# Side-chain edits in a minibinder against human phosducin-like protein 3

The site on the phosducin domain of human phosducin-like protein 3 posed a mixed chemical problem, with aromatic, aliphatic and charged side chains spread over helices, strands and loops. Covering nonpolar surface is generally favorable, but every polar group buried along with it loses water and needs a new partner.

Target sequence: EAEEEQRILQQSVVKTYEDMTLEELEDHEDEFNEEDERAIEMYRRRRLAEWKATKLKNKFGEVLEISGKDYVQEVTKAGEGLWVILHLYKQGIPLCALINQHLSGLARKFPDVKFIKAISTTCIPNYPDRNLPTIFVYLEGDIKAQFIG

Starting minibinder, 81 residues: SRFERAERLFRERKPDIIDRVREKFREYRGIDDVRVQADLLLNGIALLLIEWGDEPVFIWGRDVDEVERRLEEFFREFFSR

This is the structural model for those sequences.
């Protein structure tokens, strides 16, 4: 389910790329320097993140509706290590309605993930309907994945 | 590619945009804890989020040039008060 959700979000990526990206090269560059100390620190960070995720399990379980005034509080400053799935939508668009229908089930299945929906123009003024549905995947205030309708 | 060129320009311009926002808020309101987030969407739209306290402002444009122009309009309106 998480893999399918990630795969769906990646389908919105424009595939005009012809070679490896700069991000891929940057990831490999870190592997060449002082591996022992970095590996231990990366392992420690991963273990701490797993422990925090365990403490956060069952924290959510339902979809939260917000508007733009809640964006900072609920999305970009939602919490350290917390994944936020934001669905920007408009009533009357069939694919938005279909996604909203499934969000409640996803929220119950992944109660350690914060699922949010919002009418798009309440967050981003004059946001074009042609972008809808829009799904942003946030971690610690940064967009990590996106689907643009 | 077209997206790759847009991404390169956006990354080149992003630090200056962020610095200008921070400078304006500090200079005109004495606010030095403003958070600025800039993103490039996959369809080329540039998106700028400005946060201070719980006062978010979104500015978007079809490219980074349009975002900068709209940012200047925002500065004139917000800081003329």
């Amino acid at each position: 389910e998480a893999e399918e959700e990630q795969r769906i979000l990646q389908q919105s990526v424009v595939k005009t790329y012809e070679d490896m990206t700069l991000e891929e090269l940057e990831d490999h560059e870190d592997e060449f320097n002082e591996e022992d100390e970095r590996a231990i620190e990366m392992y420690r960070r991963r273990r701490l993140a797993e422990w925090k995720a365990t403490k956060l399990k069952n924290k959510f379980g339902e979809v939260l509706e917000i508007s733009g005034k809640d964006y900072v509080q609920e999305v970009t400053k939602a919490g350290e290590g917390l994944w936020v799935i934001l669905h920007l939508y408009k009533q009357g668009i069939p694919l938005c309605a279909l996604i909203n229908q499934h969000l409640s089930g996803l929220a119950r299945k992944f109660p350690d993930v914060k699922f949010i929906k919002a009418i798009s123009t309440t967050c981003i003024p004059n946001y074009p309907d042609r972008n809808l549905p829009t799904i942003f995947v946030y971690l610690e205030g940064d967009i990590k994945a996106q689907f643009i309708g | 590619s077209r997206f790759e060129r847009a991404e390169r320009l956006f990354r080149e311009r992003k630090p200056d945009i962020i610095d200008r926002v921070r400078e304006k808020f500090r200079e005109y309101r004495g606010i030095d804890d403003v958070r600025v987030q800039a993103d490039l969407l996959l369809n080329g739209i540039a998106l700028l989020l400005i946060e201070w306290g719980d006062e978010p402002v979104f500015i978007w444009g079809r490219d980074v040039d349009e975002v900068e122009r709209r940012l200047e309009e925002f500065f004139r309106e917000f800081f003329s008060r």

All structures and binding effects described here were computed, and none was measured in an experiment. Each step applied edits to the best binder so far, called the baseline. The first baseline was the starting design, which had no reliable predicted position on the target.

## Step 1: R22->Y + D39->E

R22->Y + D39->E was predicted to be a non-event for binding. An aromatic ring replaced a positive charge in the binder's first helix, and an acid in its first strand grew by one carbon. Neither design docked convincingly, and the baseline was kept.

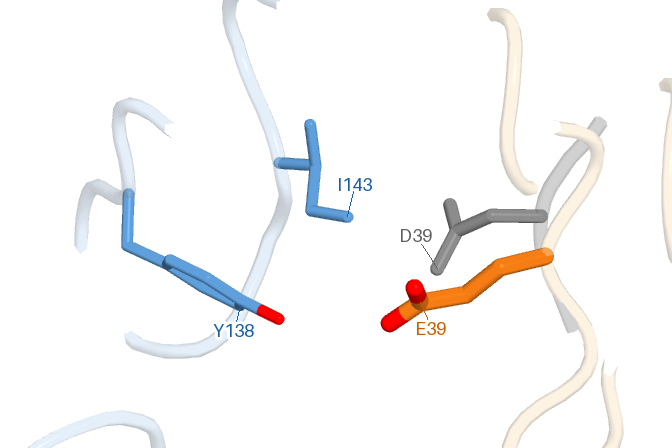
D39->E with target Y138 and I143, showing the old side chain in gray, the new one in orange and the target's residues in blue. Dashes in these pictures mark polar contacts in a single prediction; the discussion ignores those that don't recur across predictions.

## Step 2: D39->L + L42->S

Engineered into the baseline, D39->L + L42->S left predicted binding just as poor. The first strand lost a charge and the following loop gained a small polar residue, but no dependable interface emerged. The edits were dropped.

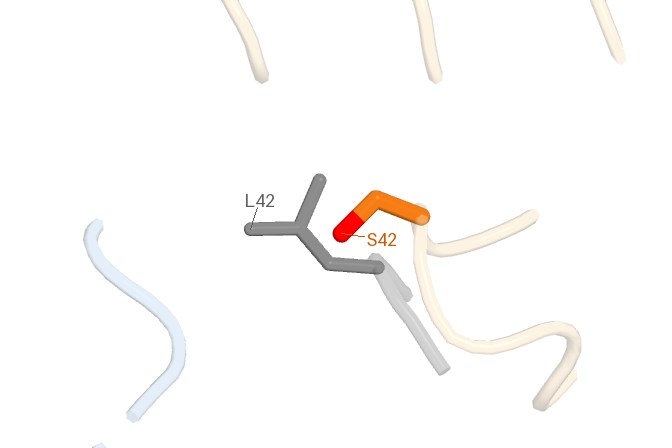
L42->S, with the old binder laid onto the new pose and no target residue near enough to draw.

## Step 3: L40->F + L49->I + E51->D

The computed effect of L40->F + L49->I + E51->D was neutral for binding. The first strand gained a ring, while the second received a beta-branched residue and a shorter acid. Placement remained uncertain, and the baseline stood.

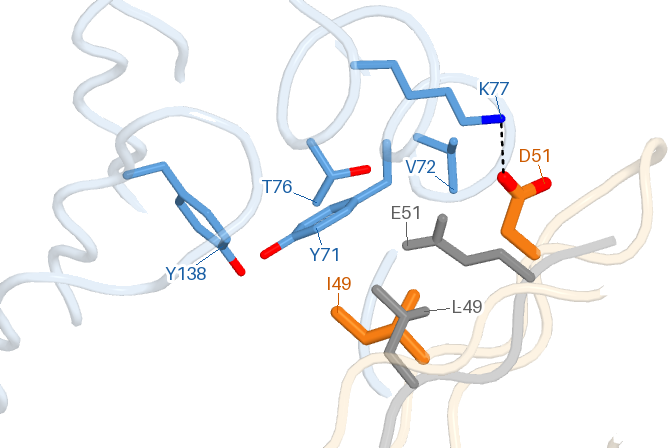
E51->D and L49->I with target Y71, V72, T76, K77 and Y138.

## Step 4: S1->R + W60->Q

S1->R + W60->Q was likely a wash, according to the prediction. Adding a positive side chain at the amino terminus and trading the third strand's indole for an amide left the binder without a settled position. Neither edit was kept.

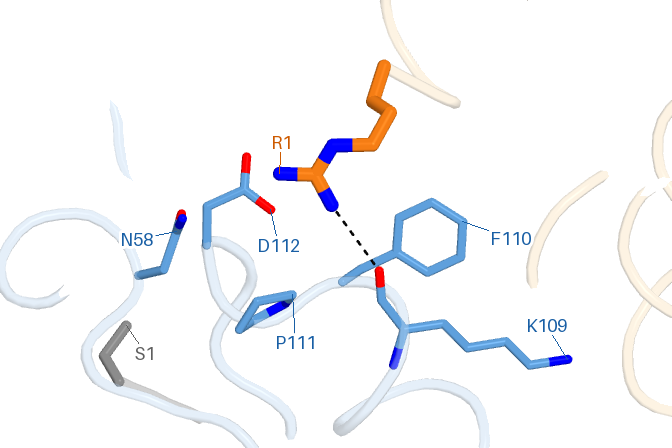
S1->R with target N58, K109, F110, P111 and D112, the old binder overlaid on the new pose.

## Step 5: F3->W + L49->W + E51->T

Variant F3->W + L49->W + E51->T was modelled as a binder no better than the baseline. Bulky indoles entered the first helix and second strand, and that strand also lost an acid. No trustworthy contacts resulted, and the variant was set aside.

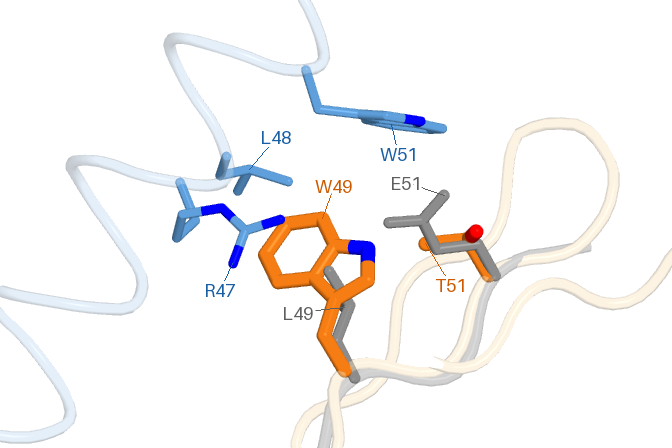
L49->W and E51->T with target R47, L48 and W51, the old binder overlaid on the new pose.

## Step 6: S1->D + F58->M

S1->D + F58->M made no difference to predicted binding. The amino terminus gained an acid, and a flexible thioether replaced a ring in the third strand. Docking stayed unresolved, so the baseline was unchanged.

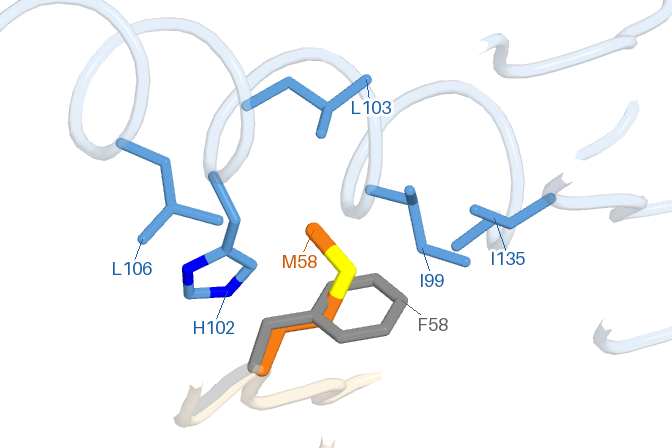
F58->M with target I99, H102, L103, L106 and I135, the old binder overlaid on the new pose.

## Step 7: L9->A + Q37->R + L49->I

Introduced together, L9->A + Q37->R + L49->I preserved the baseline's poor predicted binding. They trimmed the first helix, added a positive charge to the first strand and shifted a side-chain branch in the second. The binder still lacked a credible placement, and the set was discarded.

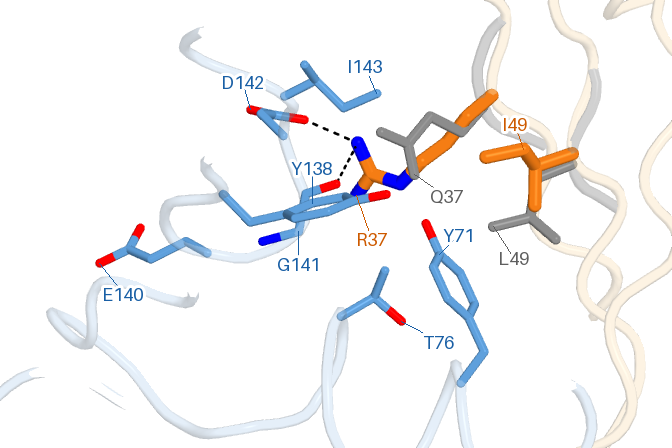
Q37->R and L49->I with target Y71, T76, Y138 and E140 through I143.

## Step 8: R11->H + L41->S + I45->V

The modelled effect of R11->H + L41->S + I45->V on binding was neutral. Alongside the histidine in the first helix, the first two strands each lost nonpolar surface. No interface could be assigned with confidence, and nothing was carried forward.

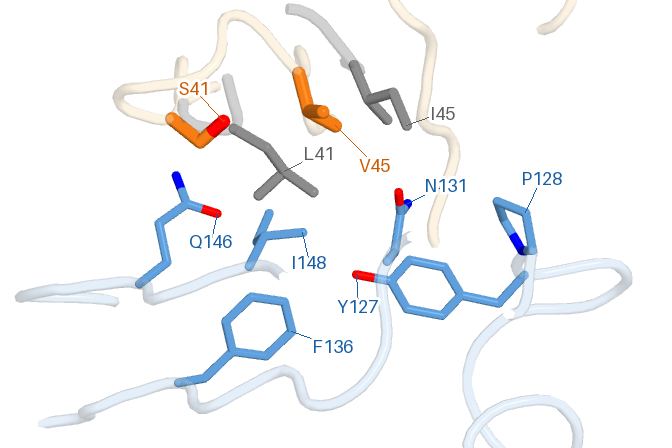
L41->S and I45->V with target Y127, P128, N131, F136, Q146 and I148.

## Step 9: R11->Y + Q37->W + L42->Q

R11->Y + Q37->W + L42->Q was predicted to be a wash. Aromatic residues in the first helix and first strand, with an amide in the following loop, produced no well-defined complex. The starting design remained the baseline.

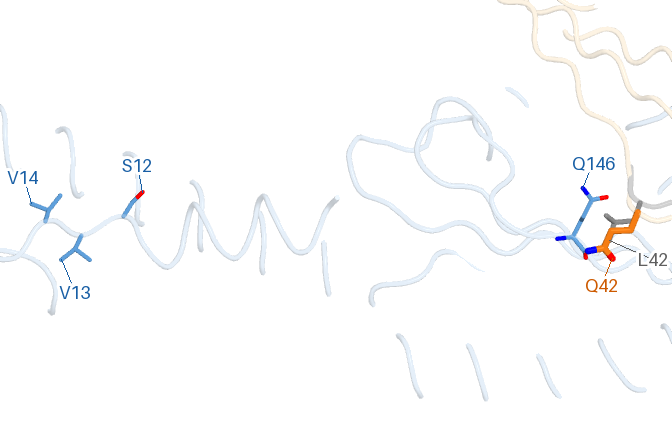
L42->Q with target S12, V13, V14 and Q146.

## Step 10: D39->L + L41->I + W60->E

Variant D39->L + L41->I + W60->E behaved in the prediction as an equally poor binder. The first strand became more hydrophobic, and the third exchanged an indole for an acid. Its position on the target stayed in doubt, and it was not retained.

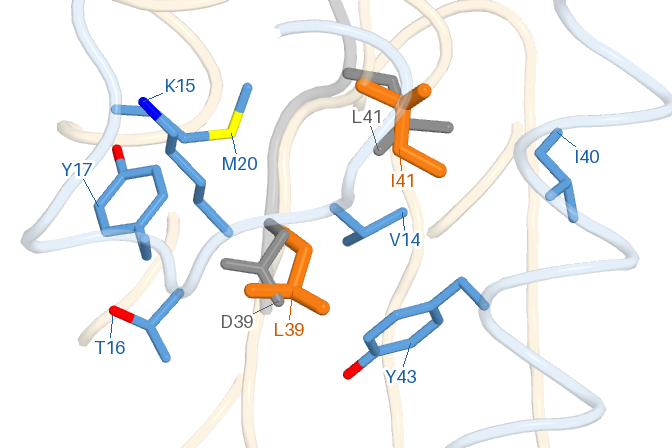
D39->L and L41->I with target V14 through Y17, M20, I40 and Y43, the old binder overlaid on the new pose.

## Step 11: A6->L + D39->R + L49->I

A6->L + D39->R + L49->I was a large gain for predicted binding and became the baseline. The previously unplaced binder now had a defined interface. Its R39, in the first strand, lay against target I143 and hydrogen-bonded to that residue's backbone. Binder I49, in the second strand, rested on target Y71, while L6 in the first helix made no consistent target contact.

Arginine can donate a hydrogen bond to a backbone carbonyl, which the aspartate, glutamate and leucine side chains seen earlier at position 39 cannot. That offered a plausible explanation, but no edit was isolated. L49->I had not sufficed in steps 3 and 7, and L6 could have contributed through the binder's own fold.

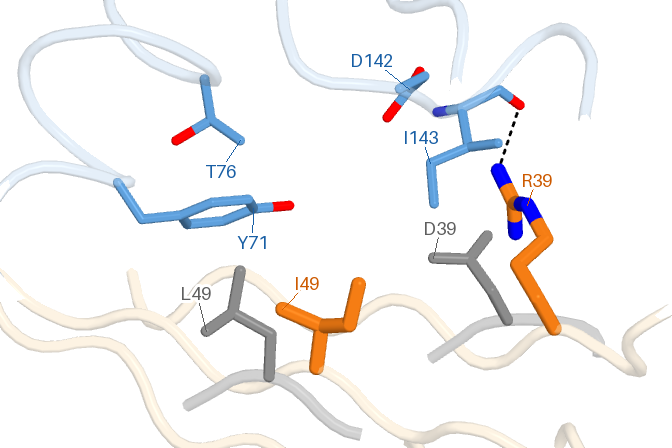
D39->R and L49->I with target Y71, T76, D142 and I143.

## Step 12: L40->F + P56->A

Engineered into the new baseline, L40->F + P56->A roughly preserved predicted binding and was not adopted. In the first strand, binder L40 had formed a backbone hydrogen bond to target Q146, which F40 only grazed. In the third strand, A56 kept the proline's contact with target Y71 but no longer reached target V72.

Elsewhere, binder L41 gained contact with target Q146, binder N43 hydrogen-bonded to target Y127 and leaned on target N131, and binder L47 lost target I124. These gains and losses may have offset one another.

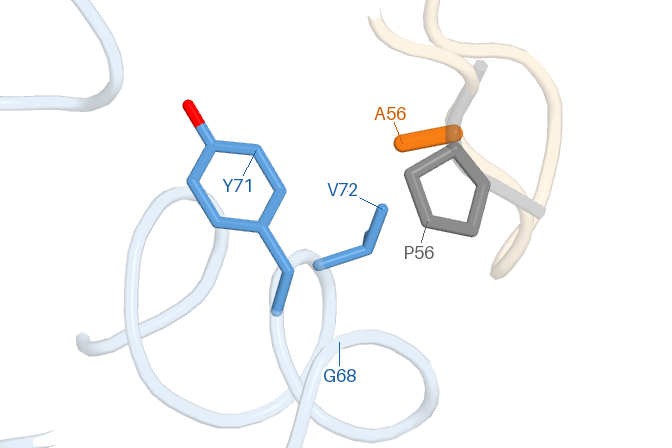
P56->A with target G68, Y71 and V72.

## Step 13: E51->S + D54->W + R62->E

The computed effect of E51->S + D54->W + R62->E was strongly unfavorable for binding, and the baseline was kept. Binder E51, in the second strand, had lain against target V72 and T76 and hydrogen-bonded to the latter. The shorter S51 merely brushed target V72.

Both loop edits added contacts. Binder D54 had scarcely reached target K69 and V72, whereas W54 covered target V72, Q73 and K77. Binder E62 formed a salt bridge with target R130, where R62 had lacked a steady partner. However, binder Q37 lost its hydrogen bond to the backbone of target I143, and binder L47 lost target I124. The shortened side chain at 51 or the bulk at 54 may have unseated the strands, outweighing the new contacts.

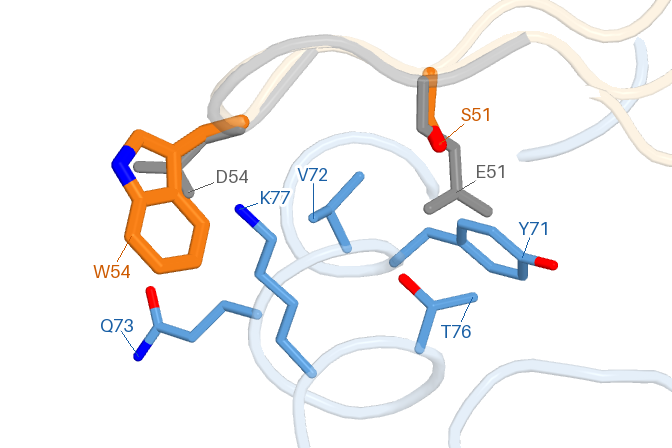
D54->W and E51->S with target Y71, V72, Q73, T76 and K77.

## Step 14: L40->I + L47->F

L40->I + L47->F was predicted to be a major setback and was rejected. Binder L40 had made its backbone hydrogen bond to target Q146, and binder L47, in the second strand, had nestled against target I124 and F136. The variant could no longer be placed reliably. Since position 40 had tolerated phenylalanine in step 12, crowding by the ring at 47 was a reasonable suspect, although beta-branching at 40 could not be excluded.

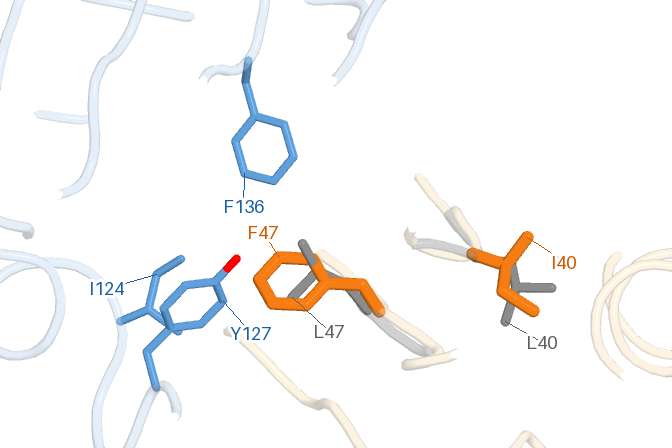
L47->F and L40->I with target I124, Y127 and F136.

## Step 15: N43->D + D54->G

Variant N43->D + D54->G was modelled as a severely compromised binder and was dropped. Contacts at the two edited loop positions did not explain this: D43 kept the hydrogen bond to target N131, and G54, like D54, only skimmed target K69 and V72.

Elsewhere, binder G53 lost its backbone hydrogen bond to target K77, while binder L41 gained contact with target Q146. A second consecutive glycine may have loosened the loop, or the new charge at 43 may have been costly to strip of water.

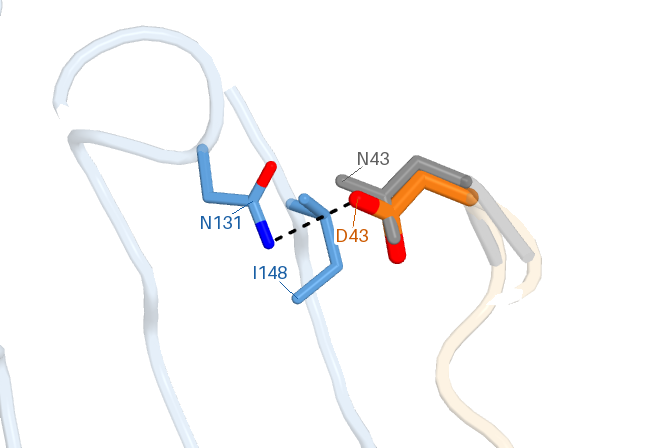
N43->D with target N131 and I148.

## Step 16: D19->R + R39->V + D54->G

D19->R + R39->V + D54->G was a large loss for predicted binding, leaving no dependable interface, and the baseline stood. Valine has neither the reach nor the side-chain donors with which binder R39 had engaged target I143, so the result fitted a role for that arginine. It did not prove one, because D54->G had also featured in the preceding loss. The charge reversal at binder D19, a first-helix residue without a steady target partner, could also have acted indirectly.

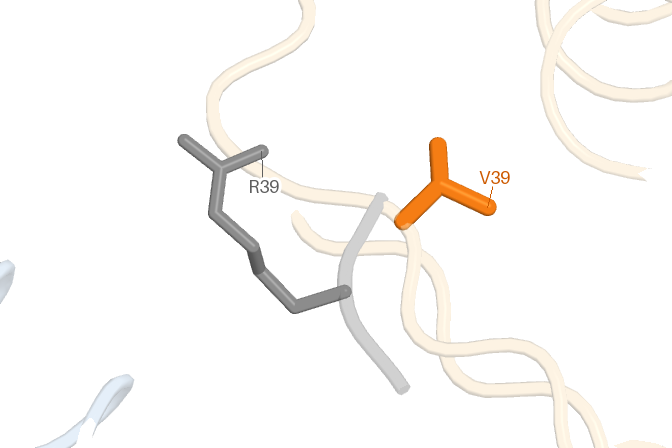
R39->V, with the old binder laid onto the new pose and no target residue near enough to draw.

## Step 17: L42->D + P56->A + V67->L

Engineered into the baseline, L42->D + P56->A + V67->L tightened predicted binding, and all three edits were carried forward. In the loop after the first strand, binder D42 kept both the backbone hydrogen bond and the packing that leucine had made with target Q146. Binder A56 again held target Y71 and gave up target V72. Position 67, in the binder's second helix, had no consistent target contact before or after.

The new interaction was a salt bridge between the unedited binder D54 and target K77. Removing the nearby proline may have let that loop adjust, but P56->A had brought neither the bridge nor a gain in step 12. The benefit could therefore be assigned only to the combination.

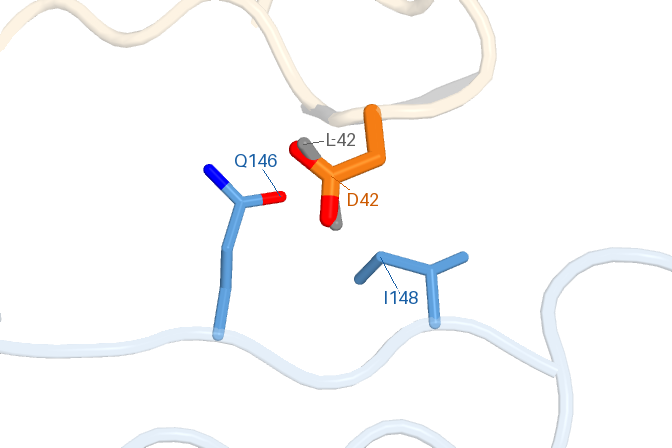
L42->D with target Q146 and I148.

## Step 18: F3->R + R62->E

The computed effect of F3->R + R62->E was slightly favorable for binding, and the variant became the baseline. Binder R62 had been in glancing contact with target R130, a like charge, whereas E62 formed a salt bridge with it. Position 3, in the first helix, had no steady target contact as either residue.

Charge pairing was the likelier source of the gain, though it was not tested alone. The same bridge had accompanied the large loss in step 13, suggesting a benefit too small to offset disruption elsewhere.

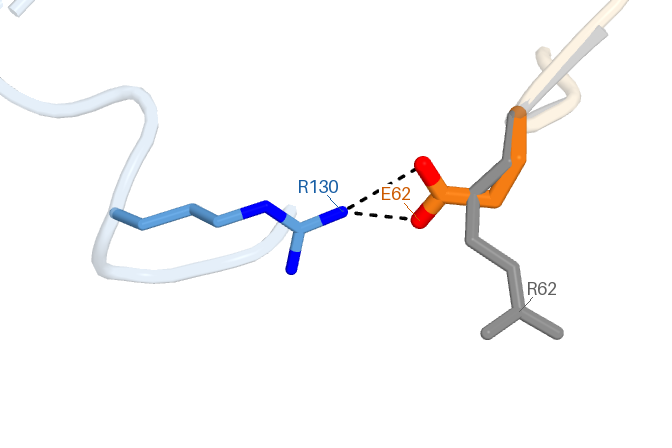
R62->E with target R130.

## Step 19: R35->N + L40->K + G53->S

R35->N + L40->K + G53->S was predicted to be a setback and was not kept. In the first strand, binder R35 had formed a salt bridge with target D142, rested on target G141 and hydrogen-bonded to that glycine's backbone. The shorter, neutral N35 retained none of this. Binder K40 only brushed target Q146, losing the backbone hydrogen bond of L40, while S53 preserved the loop's backbone bond to target K77.

Packing also shifted. Binder N43, L47 and E51 gained contact with target I148, I124 and V72, respectively, while binder L41 lost target I148 and binder D42 no longer lay against target Q146. Weaker polar anchoring along the first strand probably accounted for the decline.

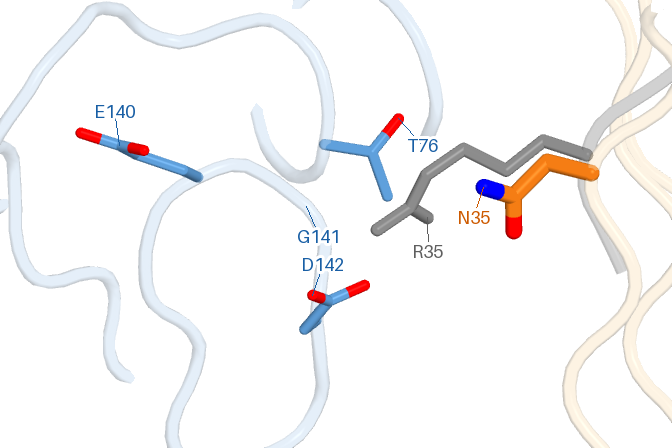
R35->N with target T76, E140, G141 and D142.

## The resulting design

The best design overall was the baseline from step 18, which carried F3->R + A6->L + D39->R + L42->D + L49->I + P56->A + R62->E + V67->L. It had a confidently modelled interface and was predicted to bind far better than the starting design.

Final sequence: SRRERLERLFRERKPDIIDRVREKFREYRGIDDVRVQARLLDNGIALLIIEWGDEAVFIWGEDVDELERRLEEFFREFFSR

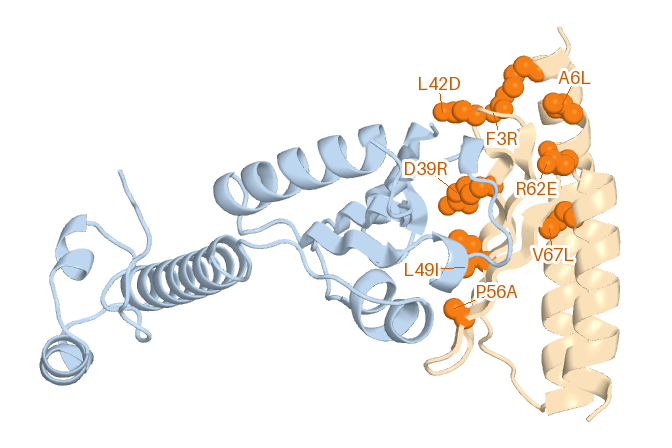
The whole final complex, with the target pale blue, the binder pale orange and the side chains that differ from the start as orange spheres.

## What the predictions favored

The predictions favored a first strand that hydrogen-bonded along the target from G141 to Q146. Long donor side chains at binder R35, Q37 and R39 engaged the backbone at target G141 and I143, and R35 also paired with target D142. Binder L40 and D42 bonded to target Q146 through their own backbones.

Next to this strand, the favored surface was hydrophobic. Aliphatic binder residues L41, I45, L47, I49 and A56 together covered target Y71, P128, F136 and I148. The ring of binder F58 met target Y71, C123 and I124, while binder W60 lay along the target loop from I124 to P128 and hydrogen-bonded to the backbone of its P125. Neither ring was edited after the interface appeared, so their importance was inferred from contacts alone.

Around that surface, the predictions favored matched polar groups: binder N43 with target N131, binder E51 with target T76, the backbone of binder G53 and the acid D54 with target K77, and binder E62 with target R130.

They disfavored variants that shortened binder side chains 35, 39 or 51, placed a ring at 47 or an acid at 43, or replaced D54 with glycine or tryptophan. Each of those edits came with others, so the cautions apply most firmly to the combinations tried.